Engineer: The site on this target, poly(A) polymerase from Eubacteriales, mixes nonpolar helical surface with charged and polar groups. How does a binder cover the greasy parts without stranding the polar ones away from water?

The target sequence is: MTLTSHTDFAAFLEAVQQCRGEVLFCTREGDKLNLKSTLSKYLFAALAGNEELLRKGKIVCQFPQDEEKLTHILSASM

The starting minibinder, 93 residues long, is: SSPAARSLENKTDRGTERLLRNGSKGVDAAVLSHLRGLRAEAKRAIREAKRRIREEGRRPDLVLMLRESLDFHREANQIIAIAERPAAQAANN

Computed backbone of the complex, before any changes:
């Protein structure tokens, strides 16, 4: 799944902290960033208005239940 | 977590709180400058932990400080690389 500039990133990052497993931000260049890490929150705060960079990454969950939860949150936000 | 890791986390939390509240518009030079500062602090913590391990031995607290500082430095590098990457990929620098 991917994020947009309309994503409520504060709410999204809080949902990530509630996930059971790892949640990764993955790029086609091979980056794999753990979104539960304190510094990963900083990345999303910095990229909030940059849809091009947001679209280049994918959110990948260790467990399908976490992926379903995050997908639902993203689809429910404006 | 070690005192060094807690300090880095606190500075990161304060920076992210402001940016999330503002709904920032793309990558900001001030954010990159702050991240580079955090990276430099992590590198200093790595050097200090290594120095103390050589002088005092592999105490559990020093090993934790080194491990957490290395992880922090690695993560800061990853974020900075993503934020600096151009939209059209130029593979060589």
């Amino acid at each position: 799944m991917t994020l947009t500039s309309h994503t409520d990133f504060a709410a999204f990052l809080e949902a990530v902290q509630q996930c059971r497993g790892e949640v990764l931000f993955c790029t086609r260049e091979g980056d794999k960033l753990n979104l539960k890490s304190t510094l990963s929150k900083y990345l999303f705060a910095a990229l909030a208005g940059n849809e091009e960079l947001l679209r280049k990454g994918k959110i990948v969950c260790q467990f399908p239940q976490d992926e379903e939860k995050l997908t639902h949150i993203l689809s429910a936000s404006m | 977590s070690s005192p060094a890791a807690r300090s880095l986390e606190n500075k990161t939390d304060r920076g992210t709180e402001r940016l999330l509240r503002n709904g920032s518009k793309g990558v900001d030079a001030a954010v990159l400058s702050h991240l580079r500062g955090l990276r430099a602090e992590a590198k200093r913590a790595i050097r200090e932990a290594k120095r103390r391990i050589r002088e005092e031995g592999r105490r559990p607290d020093l090993v934790l400080m080194l491990r957490e500082s290395l992880d922090f430095h690695r993560e800061a590098n990853q974020i900075i690389a993503i934020a600096e990457r151009p939209a059209a990929q130029a593979a060589n620098n």

Analyst: We can weigh each design against the current lead, the best one up to that point. All structures and outcomes are computed rather than measured, with each effect inferred from how a predicted interface is rated.

Engineer: What does H34->Y + L35->K do in the binder's second helix?

Analyst: The starting binder has no reliable placement on the target, so neither old residue has contacts to assign. This design scores below the start. It too lacks a dependable pose, leaving no structural explanation, and both substitutions are dropped.

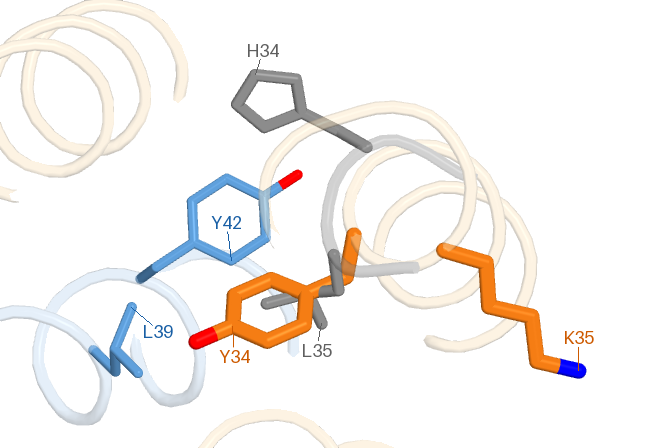
Binder H34->Y + L35->K near target L39 and Y42, with old side chains gray, new ones orange and target residues blue. The close-ups each come from a single predicted structure, whose polar contacts are dashed; the text goes by what most predictions agree on, which may be fewer bonds.

Engineer: And E9->D + A87->R, in the first and third helices?

Analyst: Again, the old residues have no definable partners. The calculation sees essentially no difference. The binder's position is still uncertain, and the start remains the current lead.

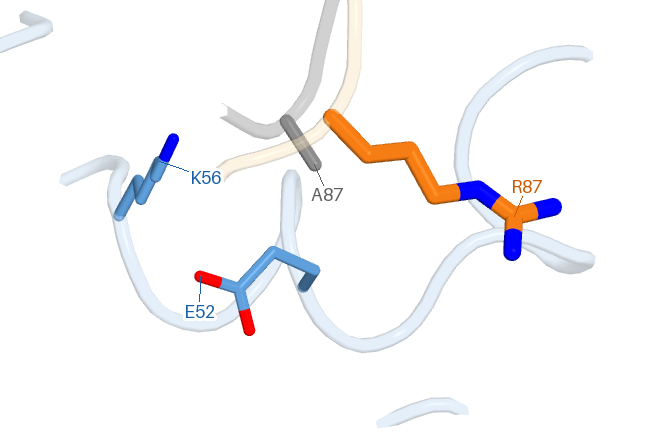
Binder A87->R with target E52 and K56.

Engineer: What about T12->F + L64->R, also in the first and third helices?

Analyst: Neither T12 nor L64 has an established contact. The modelled interface improves greatly, making this the current lead. F12 lies against target T38, L39 and Y42, while R64 makes no consistent contact. The ring could help seat the binder on that patch, or R64 could act through the binder's own fold. Since they arrive together, neither can take the credit.

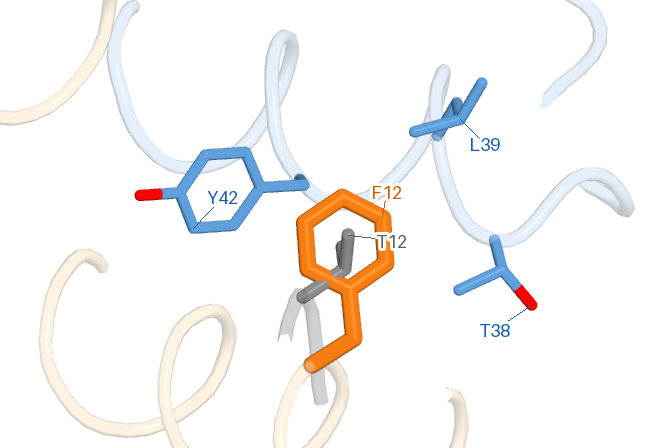
Binder T12->F beside target T38, L39 and Y42.

Engineer: On that background, how does E17->R + P86->Y fare?

Analyst: Neither E17, in the first helix, nor P86, in the third, steadily engages the target. The pair is predicted to improve binding and is carried forward. Y86 hydrogen-bonds to target D31 and rests on target L47 and L53, while R17 finds no lasting partner. Binder L20 loses target A10, and binder V31 and H34 lose their packing and hydrogen bond, respectively, with target Y42. Tyrosine suits a spot where leucines adjoin an acid, and removing proline may steady the helix, though R17 could also contribute.

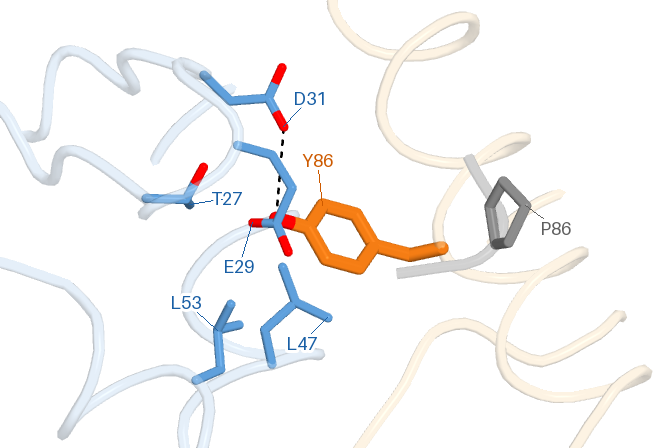
Binder P86->Y with target T27, E29, D31, L47 and L53, the old binder laid onto the new pose.

Engineer: What happens with F12->T, which restores the original residue?

Analyst: F12 covers target T38, L39 and Y42. The reversion is favored by the calculation and becomes the current lead. T12 touches the same residues, binder D13 gains a salt bridge to target K41, and binder L20 and V31 regain target A10 and Y42, respectively, although binder I82 loses target D31. The smaller side chain may let the first helix settle closer. Evidently the ring is unnecessary once the other substitutions are present.

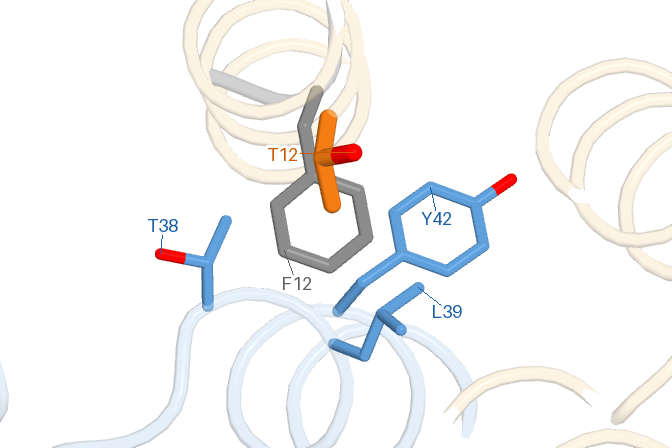
Binder F12->T beside target T38, L39 and Y42.

Engineer: Further along the first helix, what about L19->F?

Analyst: L19 sits against target Y42, A45 and A46. The design scores level with the current lead and is not adopted. F19 covers the same patch. Some packing is gained elsewhere, but the D13 salt bridge and the binder loop's contacts with target G49 disappear, so gains and losses may cancel.

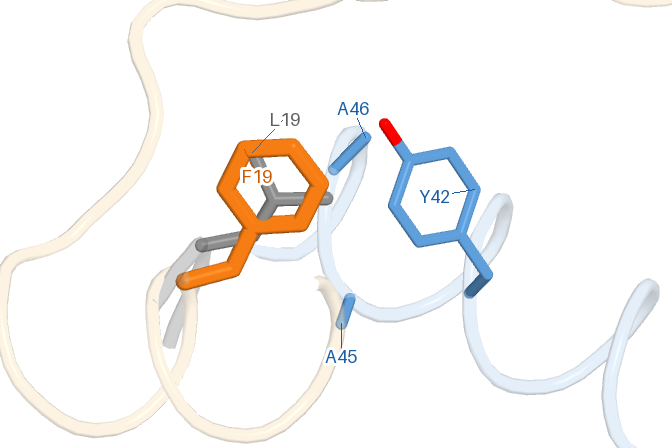
Binder L19->F with target Y42, A45 and A46.

Engineer: And next door, L20->V?

Analyst: L20 reaches target F9, A10 and A45. Predicted binding is about the same, so leucine stays. The shorter valine keeps F9 and A10 but loses A45, while binder T16 picks up target Y42. A smaller nonpolar group seems adequate here.

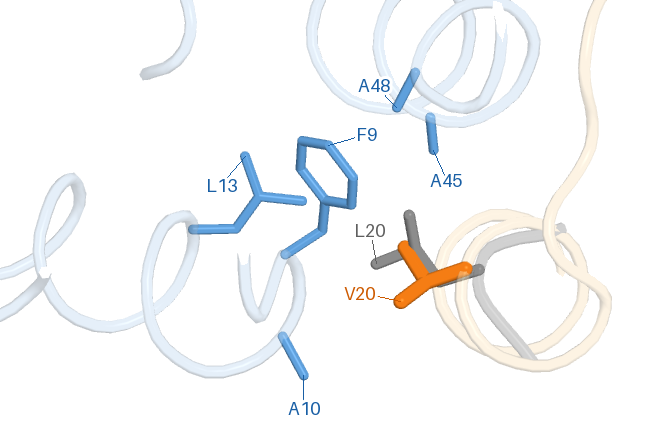
Binder L20->V with target F9, A10, L13, A45 and A48.

Engineer: How does R36->Y + Y86->K compare?

Analyst: R36, in the second helix, has no regular partner, whereas Y86 meets target D31, L47 and L53. The calculation has no clear preference, and the current lead stands. Y36 remains unengaged. K86 forms salt bridges with target E29 and D31 and still lies along L47. Lysine plausibly offers another version of what tyrosine supplies, a hydrocarbon body with a tip that complements acids.

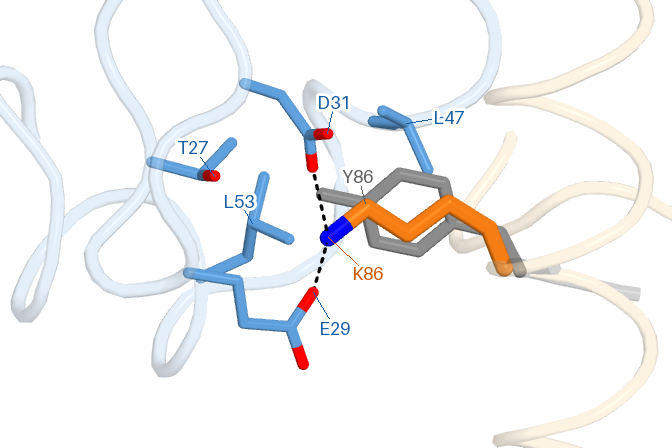
Binder Y86->K among target T27, E29, D31, L47 and L53.

Engineer: What comes of S24->D + F72->Y?

Analyst: S24, in the loop after the first helix, touches target A46 and hydrogen-bonds to the backbones of A46 and G49. F72, in the third helix, leans on target L39. The modelled interface holds about steady, and neither substitution is kept. D24 still touches A46 and bonds to the G49 backbone, but loses the A46 hydrogen bond, while Y72 stays on L39. Enough of the original arrangement apparently survives.

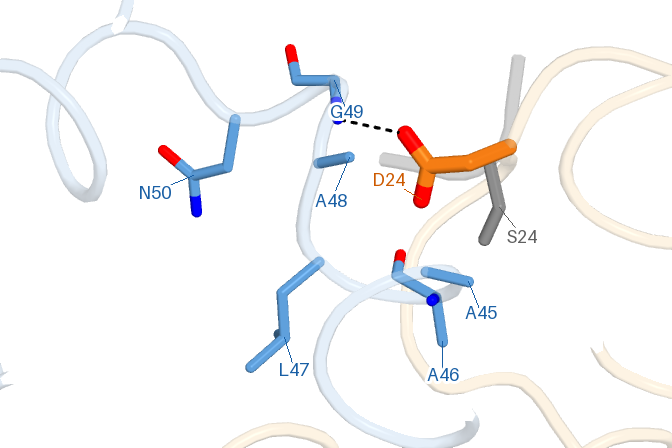
Binder S24->D beside target residues A45 through N50.

Engineer: Then take L19->G + L20->T.

Analyst: Together these leucines cover target F9, A10, Y42, A45 and A46. The modelled interface deteriorates, and the pair is discarded. G19 has no sustained contact, T20 keeps only F9 and A10, and the binder loop lets go of target G49. Lost nonpolar coverage is a likely cause, perhaps compounded by glycine's tendency to loosen helices, but the two substitutions cannot be separated.

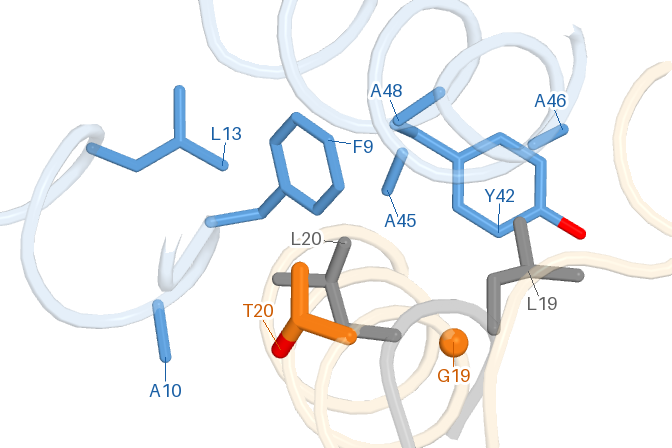
Binder L19->G + L20->T with target F9, A10, Y42, A45 and A46.

Engineer: What about L19->Q + V31->F?

Analyst: L19 and the second helix's V31 both meet target Y42 and A46, and L19 also meets A45. This design roughly ties with the current lead, which stays. Q19 preserves the leucine's contacts, F31 adds target L43, and binder S24 shifts to target A45 and A48. Glutamine's methylene groups may supply packing that glycine cannot, although F31 might be offsetting a cost.

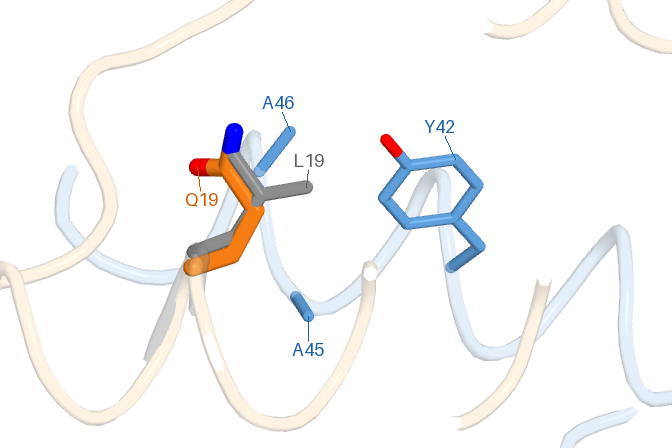
Binder L19->Q with target Y42, A45 and A46.

Engineer: How is S7->R + E75->D rated?

Analyst: S7, in the first helix, has no stable contact. E75, in the third, hydrogen-bonds to target S37 and S40 and lies against L39. Predicted binding hardly changes, and the pair is left behind. R7 finds no partner, and the shorter D75 loses the hydrogen bonds and merely grazes L39. Those bonds may add little, perhaps because water can replace them.

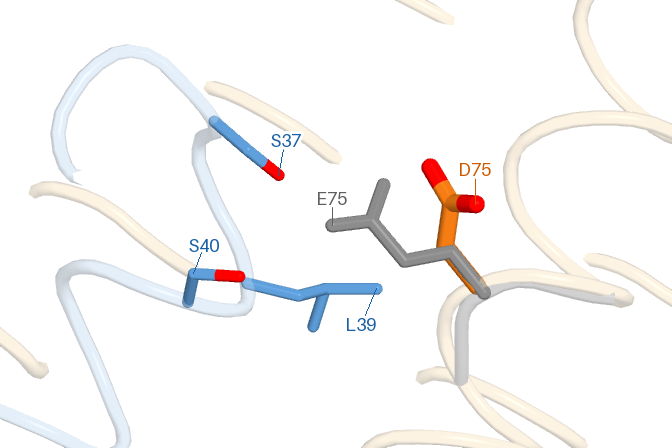
Binder E75->D near target S37, L39 and S40.

Engineer: And R36->Y + D61->G?

Analyst: Neither R36 nor the third helix's D61 has a persistent target contact. The design is neither favored nor disfavored, so the current lead is unchanged. The new residues are equally uninvolved, as expected for positions outside the interface.

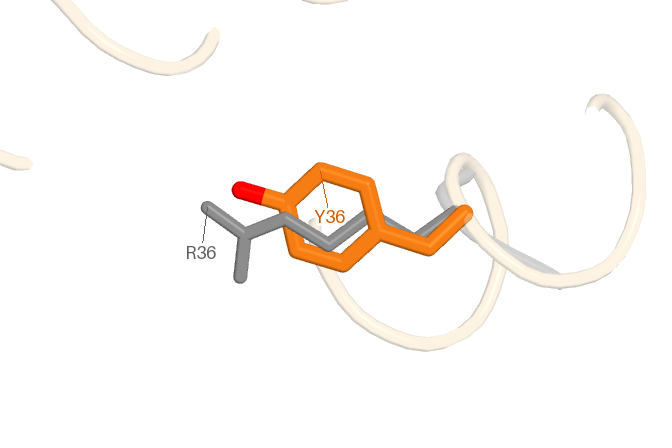
Binder R36->Y, with no target residue close enough to draw.

Engineer: What does Q89->I do, near the end of the third helix?

Analyst: Q89 hydrogen-bonds to target E29. The result is comparable to the current lead, and glutamine is retained. I89 gives up that contact, while binder Y86 gains a hydrogen bond to target T27. Either the new bond compensates or the old one matters little.

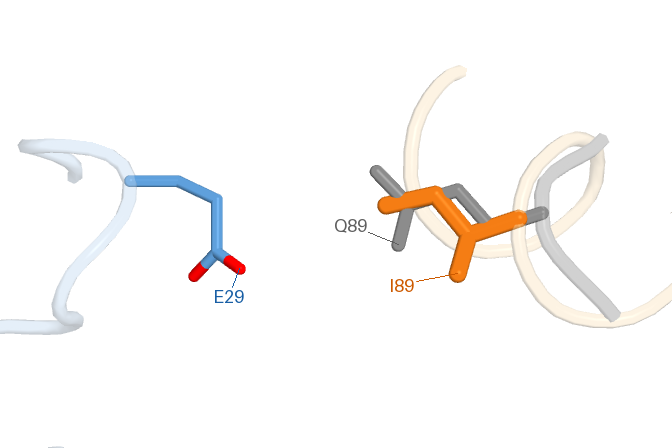
Binder Q89->I near target E29.

Engineer: What about F72->Y by itself?

Analyst: F72 rests on target L39. The prediction is practically unmoved, and the substitution is not taken up. Y72 makes the same contact, suggesting that the shared ring does the packing and the hydroxyl is simply tolerated.

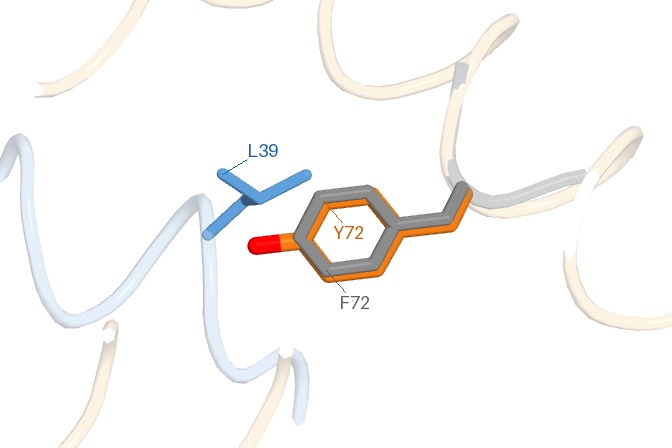
Binder F72->Y beside target L39.

Engineer: How does L20->K + A76->P turn out?

Analyst: L20 lies on target F9, A10 and A45, while A76, within the third helix, only brushes target L39. The pair is predicted to impair binding severely and is rejected. K20 leaves the nonpolar patch for a salt bridge with target D8, and P76 still just skims L39. Amid other shifts, binder T12 loses L39 and the loop loses target G49. Lysine probably sacrifices useful burial, and proline may distort the helix because it cannot donate a backbone hydrogen bond. Either or both could be responsible.

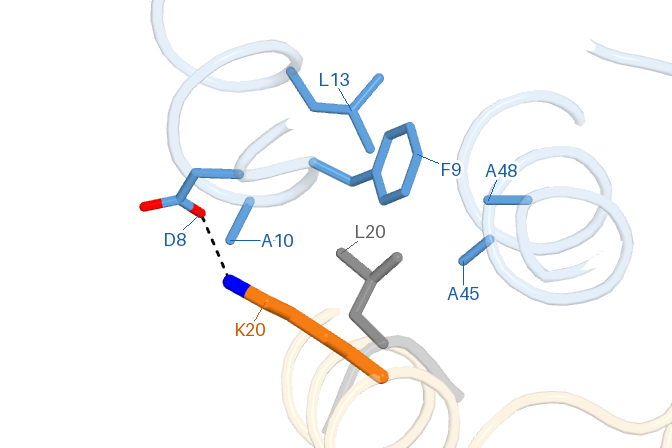
Binder L20->K with target D8, F9, A10, L13, A45 and A48.

Engineer: And L20->V + I79->W?

Analyst: L20 has those same partners, and I79, in the third helix, nestles against target L39, S40 and L43. The calculation disfavors this design. V20 again keeps target F9 and A10. W79 retains the isoleucine's contacts and adds target L33 and a hydrogen bond to S40, yet binder S24 and G26 lose their backbone hydrogen bonds to target G49 and A46. Since L20->V alone is neutral, suspicion falls on tryptophan, alone or in combination. Its bulk may shift the binder enough to unseat the loop.

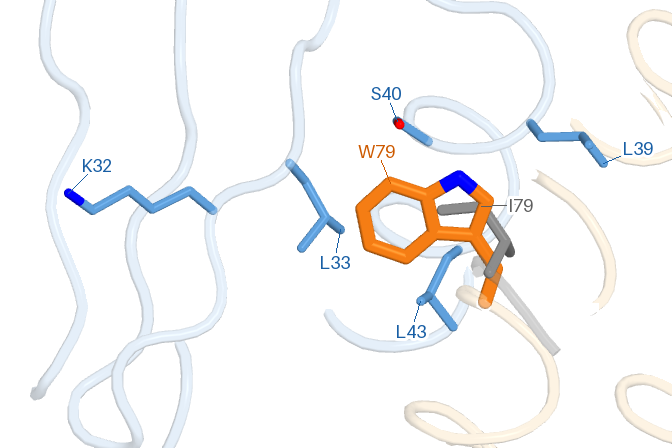
Binder I79->W with target K32, L33, L39, S40 and L43.

Engineer: Which design is best overall?

Analyst: It is the one reached through F12->T, which differs from the start by E17->R + L64->R + P86->Y. It scores far above the start, with a confidently predicted interface. Of these residues only Y86 steadily touches the target, so contacts do not explain any part the arginines play.

Its sequence is: SSPAARSLENKTDRGTRRLLRNGSKGVDAAVLSHLRGLRAEAKRAIREAKRRIREEGRRPDLVRMLRESLDFHREANQIIAIAERYAAQAANN

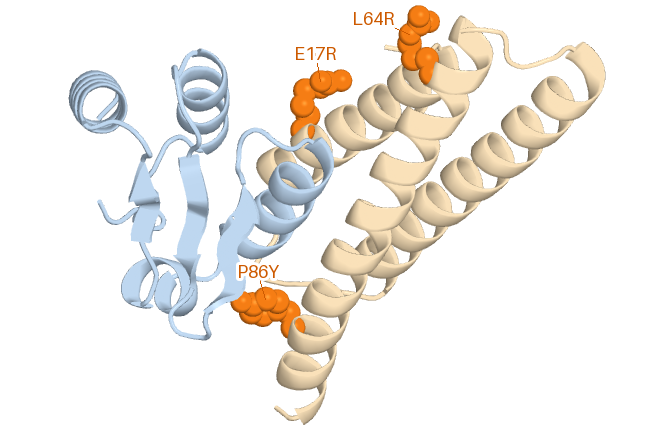
The whole final complex, target pale blue and binder pale orange, with side chains that differ from the start as orange spheres.

Engineer: So what does this target want from a binder?

Analyst: The predictions favor close nonpolar coverage of the target helix bearing L39, Y42, L43, A45 and A46. Binder T12, L19, V31, H34, L35, F72, I79 and I82 provide it, and L20 extends it to target F9 and A10. Compact threonine is preferred to phenylalanine at position 12 in this background. Position 19 appears to need a side chain long enough to pack, 20 a nonpolar one such as leucine or valine, and 79 moderate bulk, while 72 accepts phenylalanine or tyrosine.

Around that core, the favored model has the binder loop at 24 to 26 hydrogen-bonding to target backbone, binder D13 paired with target K41, and binder R85 paired with target E29 and D31. Position 86 suits tyrosine or lysine, which can meet both an acid and a leucine, whereas the hydrogen bonds from 75 and 89 look dispensable. The calculations argue against stripping down the leucines at 19 and 20, combining a charge at 20 with proline at 76, and crowding 79 with tryptophan, even though it adds local contacts.